The target is a DUF2237 domain-containing protein.

Target sequence: MSDDHDDRNVRGEPLSPCCSEPPTGYLRDGCCRHVEEDLGRHEVCAVVTQEFLEYSREQGNDLVTPRPELEFPGLHPGDRWCLCIGRWLEAKEEGVAPPVDLSATNEAVLETVEMETLEAYAAED

Starting nanobody binder, numbered sequentially along the chain: QLQLVESGGGLVQAGGSMRLSCAASRNIINYPMGWHRQAPGKQRELVAKIFYRVTDYADSVKGRFTISRDNTKNTVYLQMNSLKVEDTAVYYCAAADDLIILFYWGQGTQVTVSS

This is the structural model for those sequences.
Amino acid sequence: MSDDHDDRNVRGEPLSPCCSEPPTGYLRDGCCRHVEEDLGRHEVCAVVTQEFLEYSREQGNDLVTPRPELEFPGLHPGDRWCLCIGRWLEAKEEGVAPPVDLSATNEAVLETVEMETLEAYAAED
Amino acid sequence: QLQLVESGGGLVQAGGSMRLSCAASRNIINYPMGWHRQAPGKQRELVAKIFYRVTDYADSVKGRFTISRDNTKNTVYLQMNSLKVEDTAVYYCAAADDLIILFYWGQGTQVTVSS
Repeated sequence: MSDDHDDRNVRGEPLSPCCSEPPTGYLRDGCCRHVEEDLGRHEVCAVVTQEFLEYSREQGNDLVTPRPELEFPGLHPGDRWCLCIGRWLEAKEEGVAPPVDLSATNEAVLETVEMETLEAYAAED
Repeated sequence: QLQLVESGGGLVQAGGSMRLSCAASRNIINYPMGWHRQAPGKQRELVAKIFYRVTDYADSVKGRFTISRDNTKNTVYLQMNSLKVEDTAVYYCAAADDLIILFYWGQGTQVTVSS
């Protein structure tokens, strides 16, 4: 993977930050970067919903409970977070995928998810 | 506390096939998983990764290697076809935490491809 930080979003534009507080992303720099070493590919900037958070916790991905030792305060509905592509797809198949912020979602996601699908879940600006 | 044990390595002739297995000590459904390799004198490099049904591969192995997982057996596989001498390396299984970037590594299994 590129070791610079000039990733592009799914629209072909420079990748926008997803969330700086708490800092999301594999590198914890607030961006959903494509990083070769990132086994989970935390490349989808999601606007989490209560429904998604509850579902994800039931599936073993607890994003609600604070983890102070990991500097993770827990998420609330409306928060933005860089999700693993697989977590977003799992939620979509169950009808609970959260909206995505396309400006902050990495173009590498298009290898797996069609643009039309992402646009159907686009979060309001 | 997650333990990973690789198996299936050995000697194989160029053009041949081999399947590696990585047995996990716990349920792996919530872990992004991958295979890395390290050839003598080289840096460890990612070979393949998998989480849920999303996979990705290093360019050098695309079309020849396939990563898969069986969650009921807590096992990840690497099917290696059309093997080349350049694929000779120690292959390591890895897992990462979904929320944080922690890696668990296996001990490695040697794959040697003879010409």

All structures and binding outcomes here are computed predictions, not measurements.

Q: Could M33D give the binder a tighter hold on the target?

A: No, the predicted hold stays similar, so the starting design remains the incumbent. Methionine and aspartate alike only graze target L39 from this CDR1 position. Some CDR3 contacts rearrange, with no apparent net benefit.

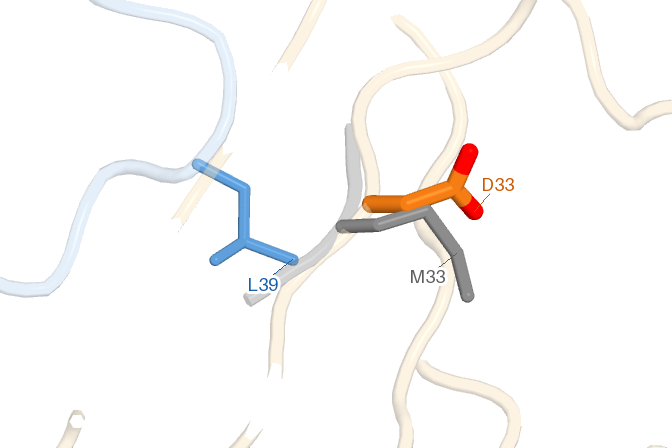
M33D beside target L39, with the old side chain gray, the new one orange and target residues blue. Throughout, dashed lines are the polar contacts of just the one model drawn; the text counts only contacts that most of the models share.

Q: True or false: N30D with F51E would boost the binder's affinity.

A: False; predicted affinity drops sharply. In CDR2, F51 packs against target C84, G86 and R87, whereas E51 makes a salt bridge to R87 instead. In CDR1, D30 draws closer to target G60 and R87. Lost aromatic packing is a plausible cause, though neither mutation is tested alone.

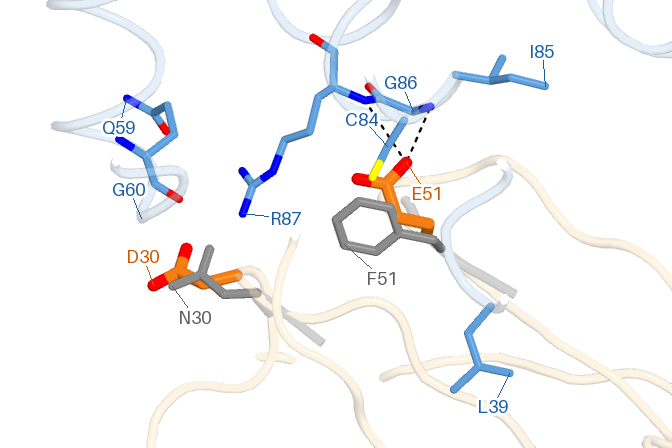
N30D and F51E with target Q59, G60, C84, G86 and R87.

Q: Would swapping the incumbent for the variant with N30Y and L99D improve our hit?

A: No, it is a large predicted setback. Binder Y30 rests against target Q59 and G60. In CDR3, position 99 leaves target L63 and F72 for H42, W81 and L83, hydrogen-bonding to N61 and the C84 backbone. Those bonds may not repay burying a charge, but the tyrosine could share the blame.

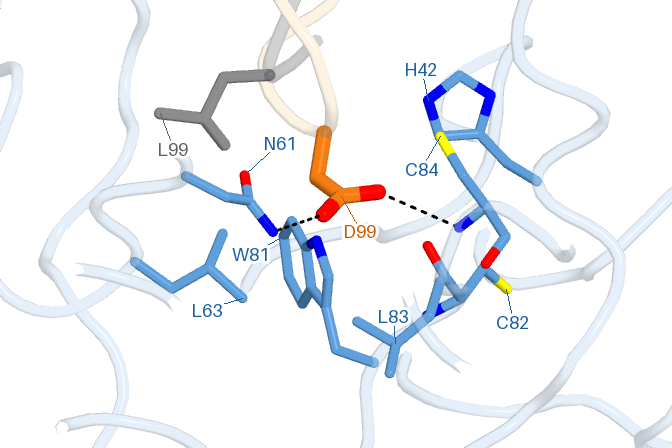
L99D among target H42, N61, L63, W81, L83 and C84.

Q: In deciding what to keep, should we expect the G34T variant to bind worse than the incumbent?

A: Yes, it is predicted to be far worse. Binder G34, in CDR1, only brushes target L39, and the threonine variant cannot be placed reliably. This spot may lack room for a side chain.

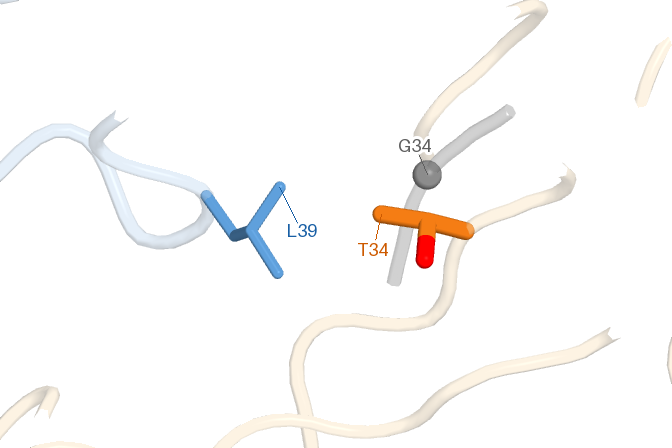
G34T beside target L39.

Q: Can the P32S variant out-bind the incumbent?

A: Yes, it is predicted to, and it becomes the incumbent. In CDR1, serine keeps proline's contact with target L39 but drops G40. Binder K49 gains a hydrogen bond to the target V35 backbone and I100 settles against target Y26 and H42, while D56 loses its salt bridge to target R41. Removing the rigid proline may let the loops seat better.

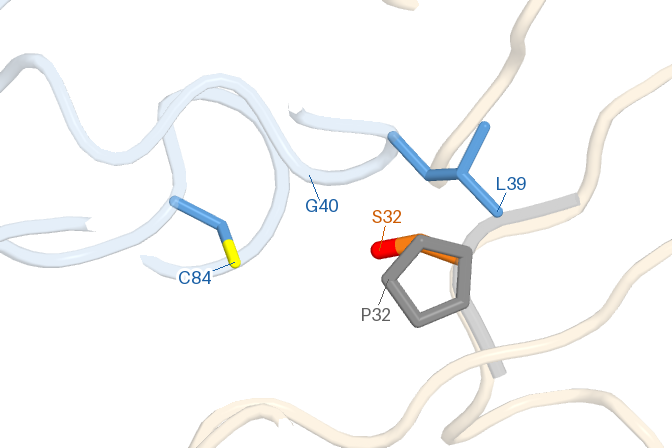
P32S with target L39, G40 and C84.

Q: What happens to binding if we go with A95E?

A: Modelled binding gets much weaker. At the base of CDR3, alanine skims target L39, and glutamate adds only a faint contact with target R87. Binder N30 also loses its hydrogen bond to that arginine. The new charge probably lacks a good partner.

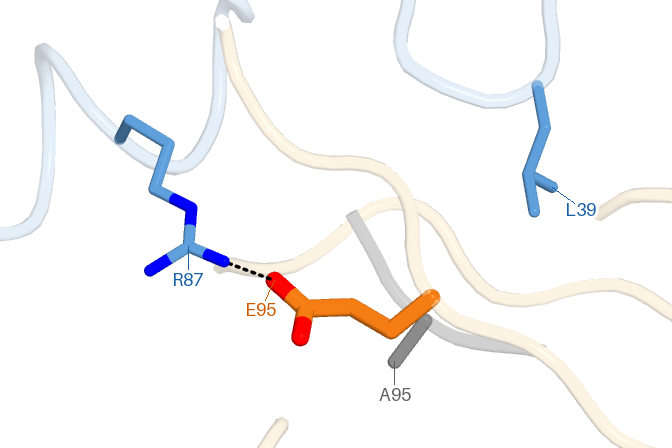
A95E near target L39 and R87, with the old binder laid onto the new pose.

Q: Could G34E tighten the binder's hold?

A: No, the predicted hold is far looser. Glycine's light contact with target L39 gives way to a complex too uncertain to interpret. Since neutral threonine also fares badly, size or backbone geometry seems a likelier cause than charge.

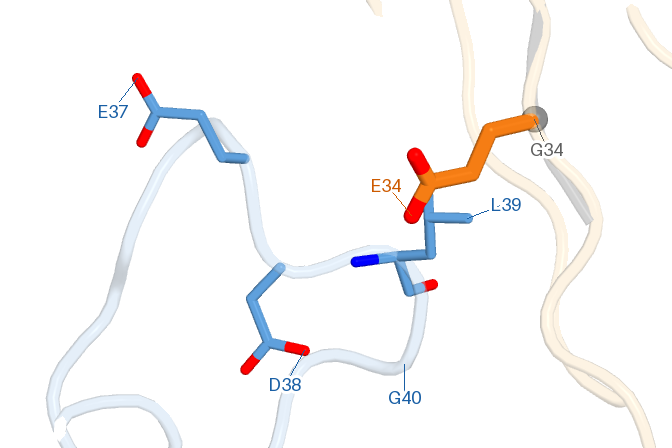
G34E near target E37, D38, L39 and G40, with the variant laid onto the earlier design's pose.

Q: True or false: F51Y would raise affinity for the target.

A: False; computed affinity falls steeply. Tyrosine still lies against target G86 and R87 and adds a hydrogen bond to R87, but loses C84. Binder K49 also gives up its bond to target V35. The added hydroxyl may push the ring out of a snug fit.

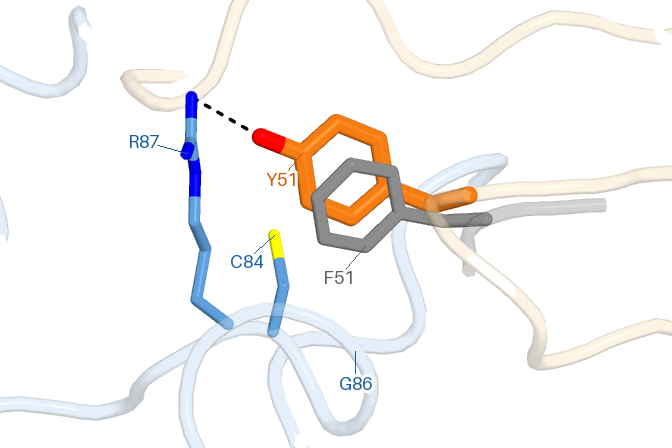
F51Y with target C84, G86 and R87.

Q: Would replacing the incumbent with the variant carrying D98Q and L99R be an improvement?

A: No, a large setback is predicted. Binder Q98 keeps the backbone hydrogen bond to target H42 but forfeits the salt bridge to R87. Binder R99 retains target F72, trades W81 for L63 and brings positive charge near R67. Both mutations plausibly suit this arginine-bearing surface poorly, though their effects cannot be separated.

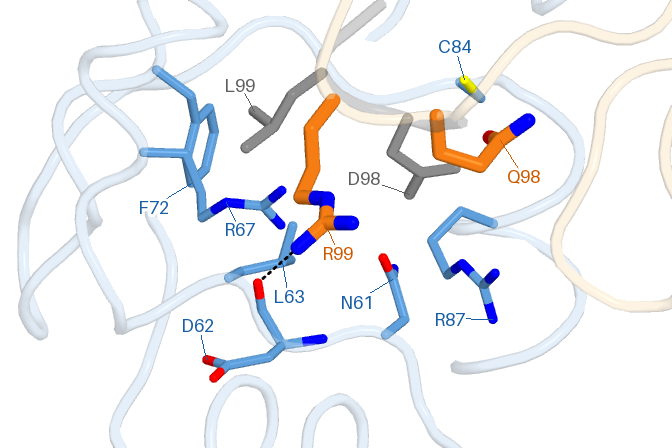
D98Q and L99R with target N61, D62, L63, R67, F72 and R87.

Q: What happens to binding with N30Y and A95F together?

A: Predicted binding weakens greatly, and the binder shifts on the target. Binder N30 hydrogen-bonds to target R87 and the Q59 backbone, whereas Y30 lies along the target helix at G86, L89, E90 and E93. Despite its bulk, binder F95 still only grazes target L39. Either lost hydrogen bonds or crowding could be responsible.

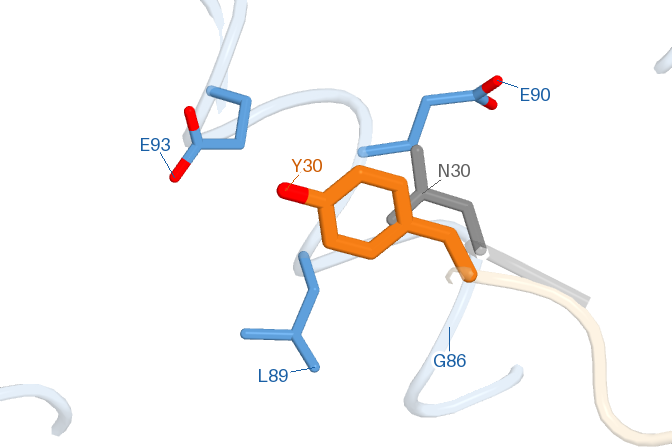
N30Y with target G86, L89, E90 and E93, the old binder laid onto the new pose.

Q: As we choose designs to keep, should the G34I variant bind worse than the incumbent?

A: Yes, far worse by prediction. Glycine sits just within reach of target L39, while isoleucine yields no trustworthy binding arrangement. Polar, charged and hydrophobic replacements have now all fared badly, suggesting a need for glycine's smallness or flexibility.

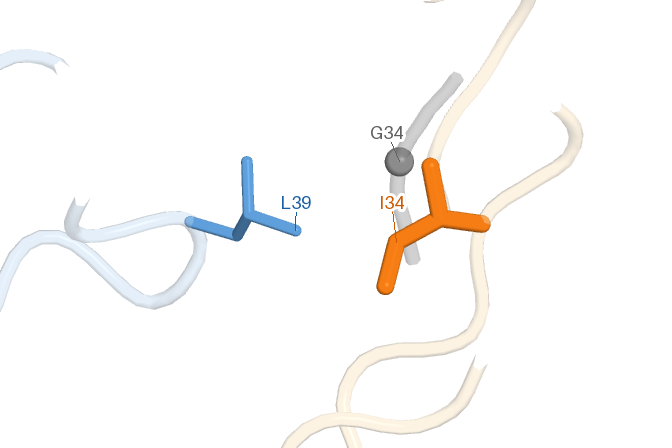
G34I beside target L39.

Q: Can the R53F variant out-bind the incumbent?

A: Yes, in the prediction it can, and R53F is carried forward alongside P32S. This CDR2 arginine forms a salt bridge with target E93, while phenylalanine finds no lasting partner. Binder Y52 loses touch with target E93 too. The contacts do not explain the gain.

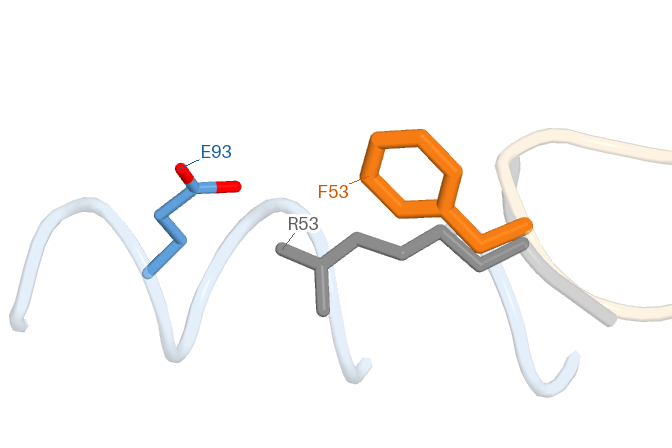
R53F beside target E93.

Q: What happens to binding if we choose S32G?

A: Predicted binding is roughly unchanged, so serine stays. Glycine loosens the contact with target L39, and binder F51 slips off target G86. The tie suggests that serine's earlier advantage comes mostly from removing proline.

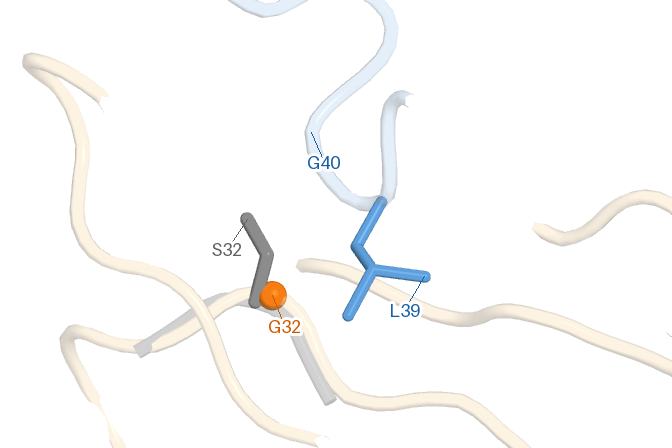
S32G with target L39 and G40.

Q: Could D56I with I101M give the binder a tighter hold?

A: No, a much looser hold is predicted. In the incumbent, D56 of CDR2 sits near the like-charged target E111, and I101 of CDR3 rests on target L70. Removing that repulsion might seem helpful, but the variant has no dependable placement, so contacts cannot show which mutation does the harm.

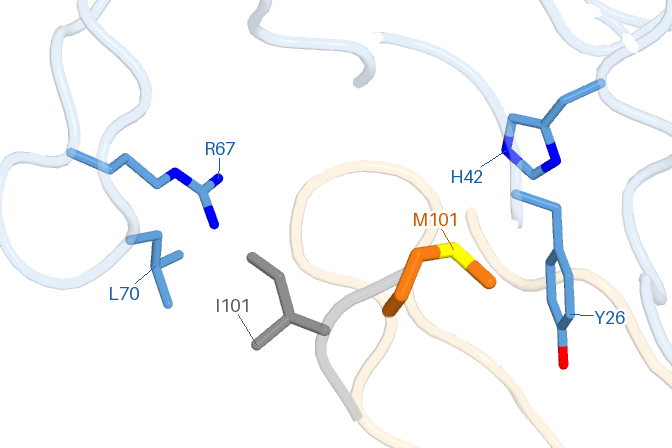
I101M near target Y26, H42, R67 and L70, with the variant laid onto the earlier design's pose.

Q: Would swapping the incumbent for the I100L variant improve our hit?

A: No, it is a predicted setback. Both isomers lie against target Y26 and H42. Binder D98 gains a hydrogen bond to target N61, while binder T55 loses its backbone bond to target R41. Isoleucine's branching may fit better, though the contacts offer no clear explanation.

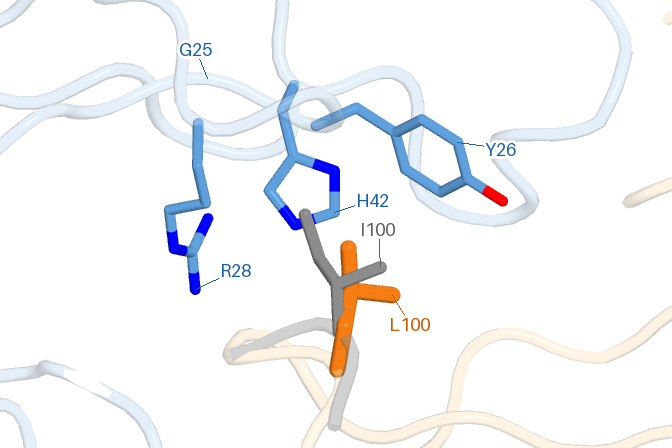
I100L with target G25, Y26, R28 and H42.

Q: In weighing what to keep, should we expect the variant with I29R and Y52F to bind worse than the incumbent?

A: No, it is expected to bind better, and both mutations are kept. In CDR1, I29 has no consistent contact, whereas R29 hydrogen-bonds to target Q59 and forms a salt bridge with E90, despite the nearby positive R87. Binder F52 keeps target G86 and E90 and exchanges L89 for R87. The new polar contacts may help, but this round isolates neither mutation.

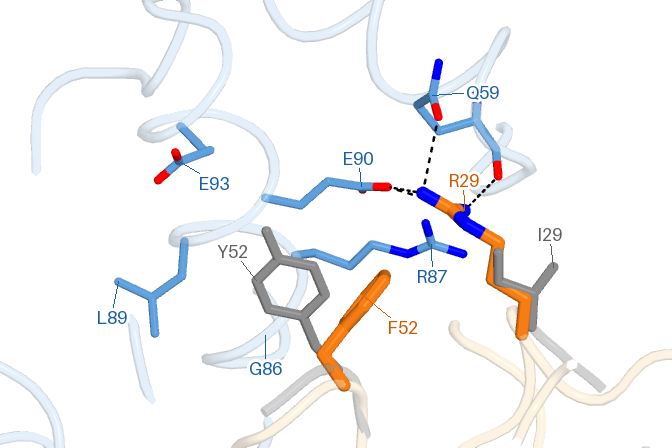
I29R and Y52F with target Q59, G86, R87, L89 and E90.

The best design of the series carries I29R, P32S, Y52F and R53F, and is predicted to bind far better than the start, with a confidently modelled interface.

Final sequence: QLQLVESGGGLVQAGGSMRLSCAASRNIRNYSMGWHRQAPGKQRELVAKIFFFVTDYADSVKGRFTISRDNTKNTVYLQMNSLKVEDTAVYYCAAADDLIILFYWGQGTQVTVSS

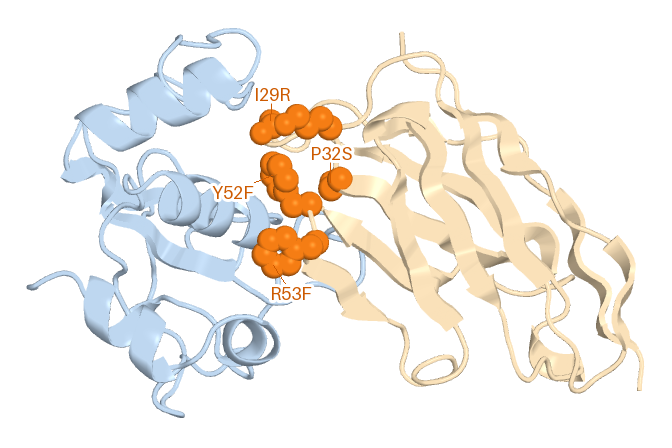
The whole final complex, with the target pale blue, the binder pale orange and side chains that differ from the start as orange spheres.

The predictions favor a binder that covers the target surface from C84 to E90 with nonpolar CDR2 side chains. Binder F51 meets target C84 and R87, F52 meets target G86, R87 and E90, and V54 meets target I85. In the final model, binder F53 also reaches target L89. Polar partners border this patch: binder R29 and N30 engage target Q59, R87 and E90, while binder D98 pairs with target R87.

Against the target's loops, the favored CDR3 is hydrophobic, with L99 on target L63, F72 and W81, I100 on target Y26 and H42, I101 on target L70, and F103 on target L39. Binder K49, never varied, hydrogen-bonds to the target backbone at V35, E36 and D38. Near target L39, small binder residues do best: serine or glycine at 32, glycine at 34 and alanine at 95.

The predictions argue against proline at binder position 32, larger residues at 34, tyrosine at 51, glutamate at 95 and leucine at 100. With less certainty, because these mutations come in pairs, they also discourage charge at 51 or 99, phenylalanine at 95, and replacing N30, D56, D98 or I101.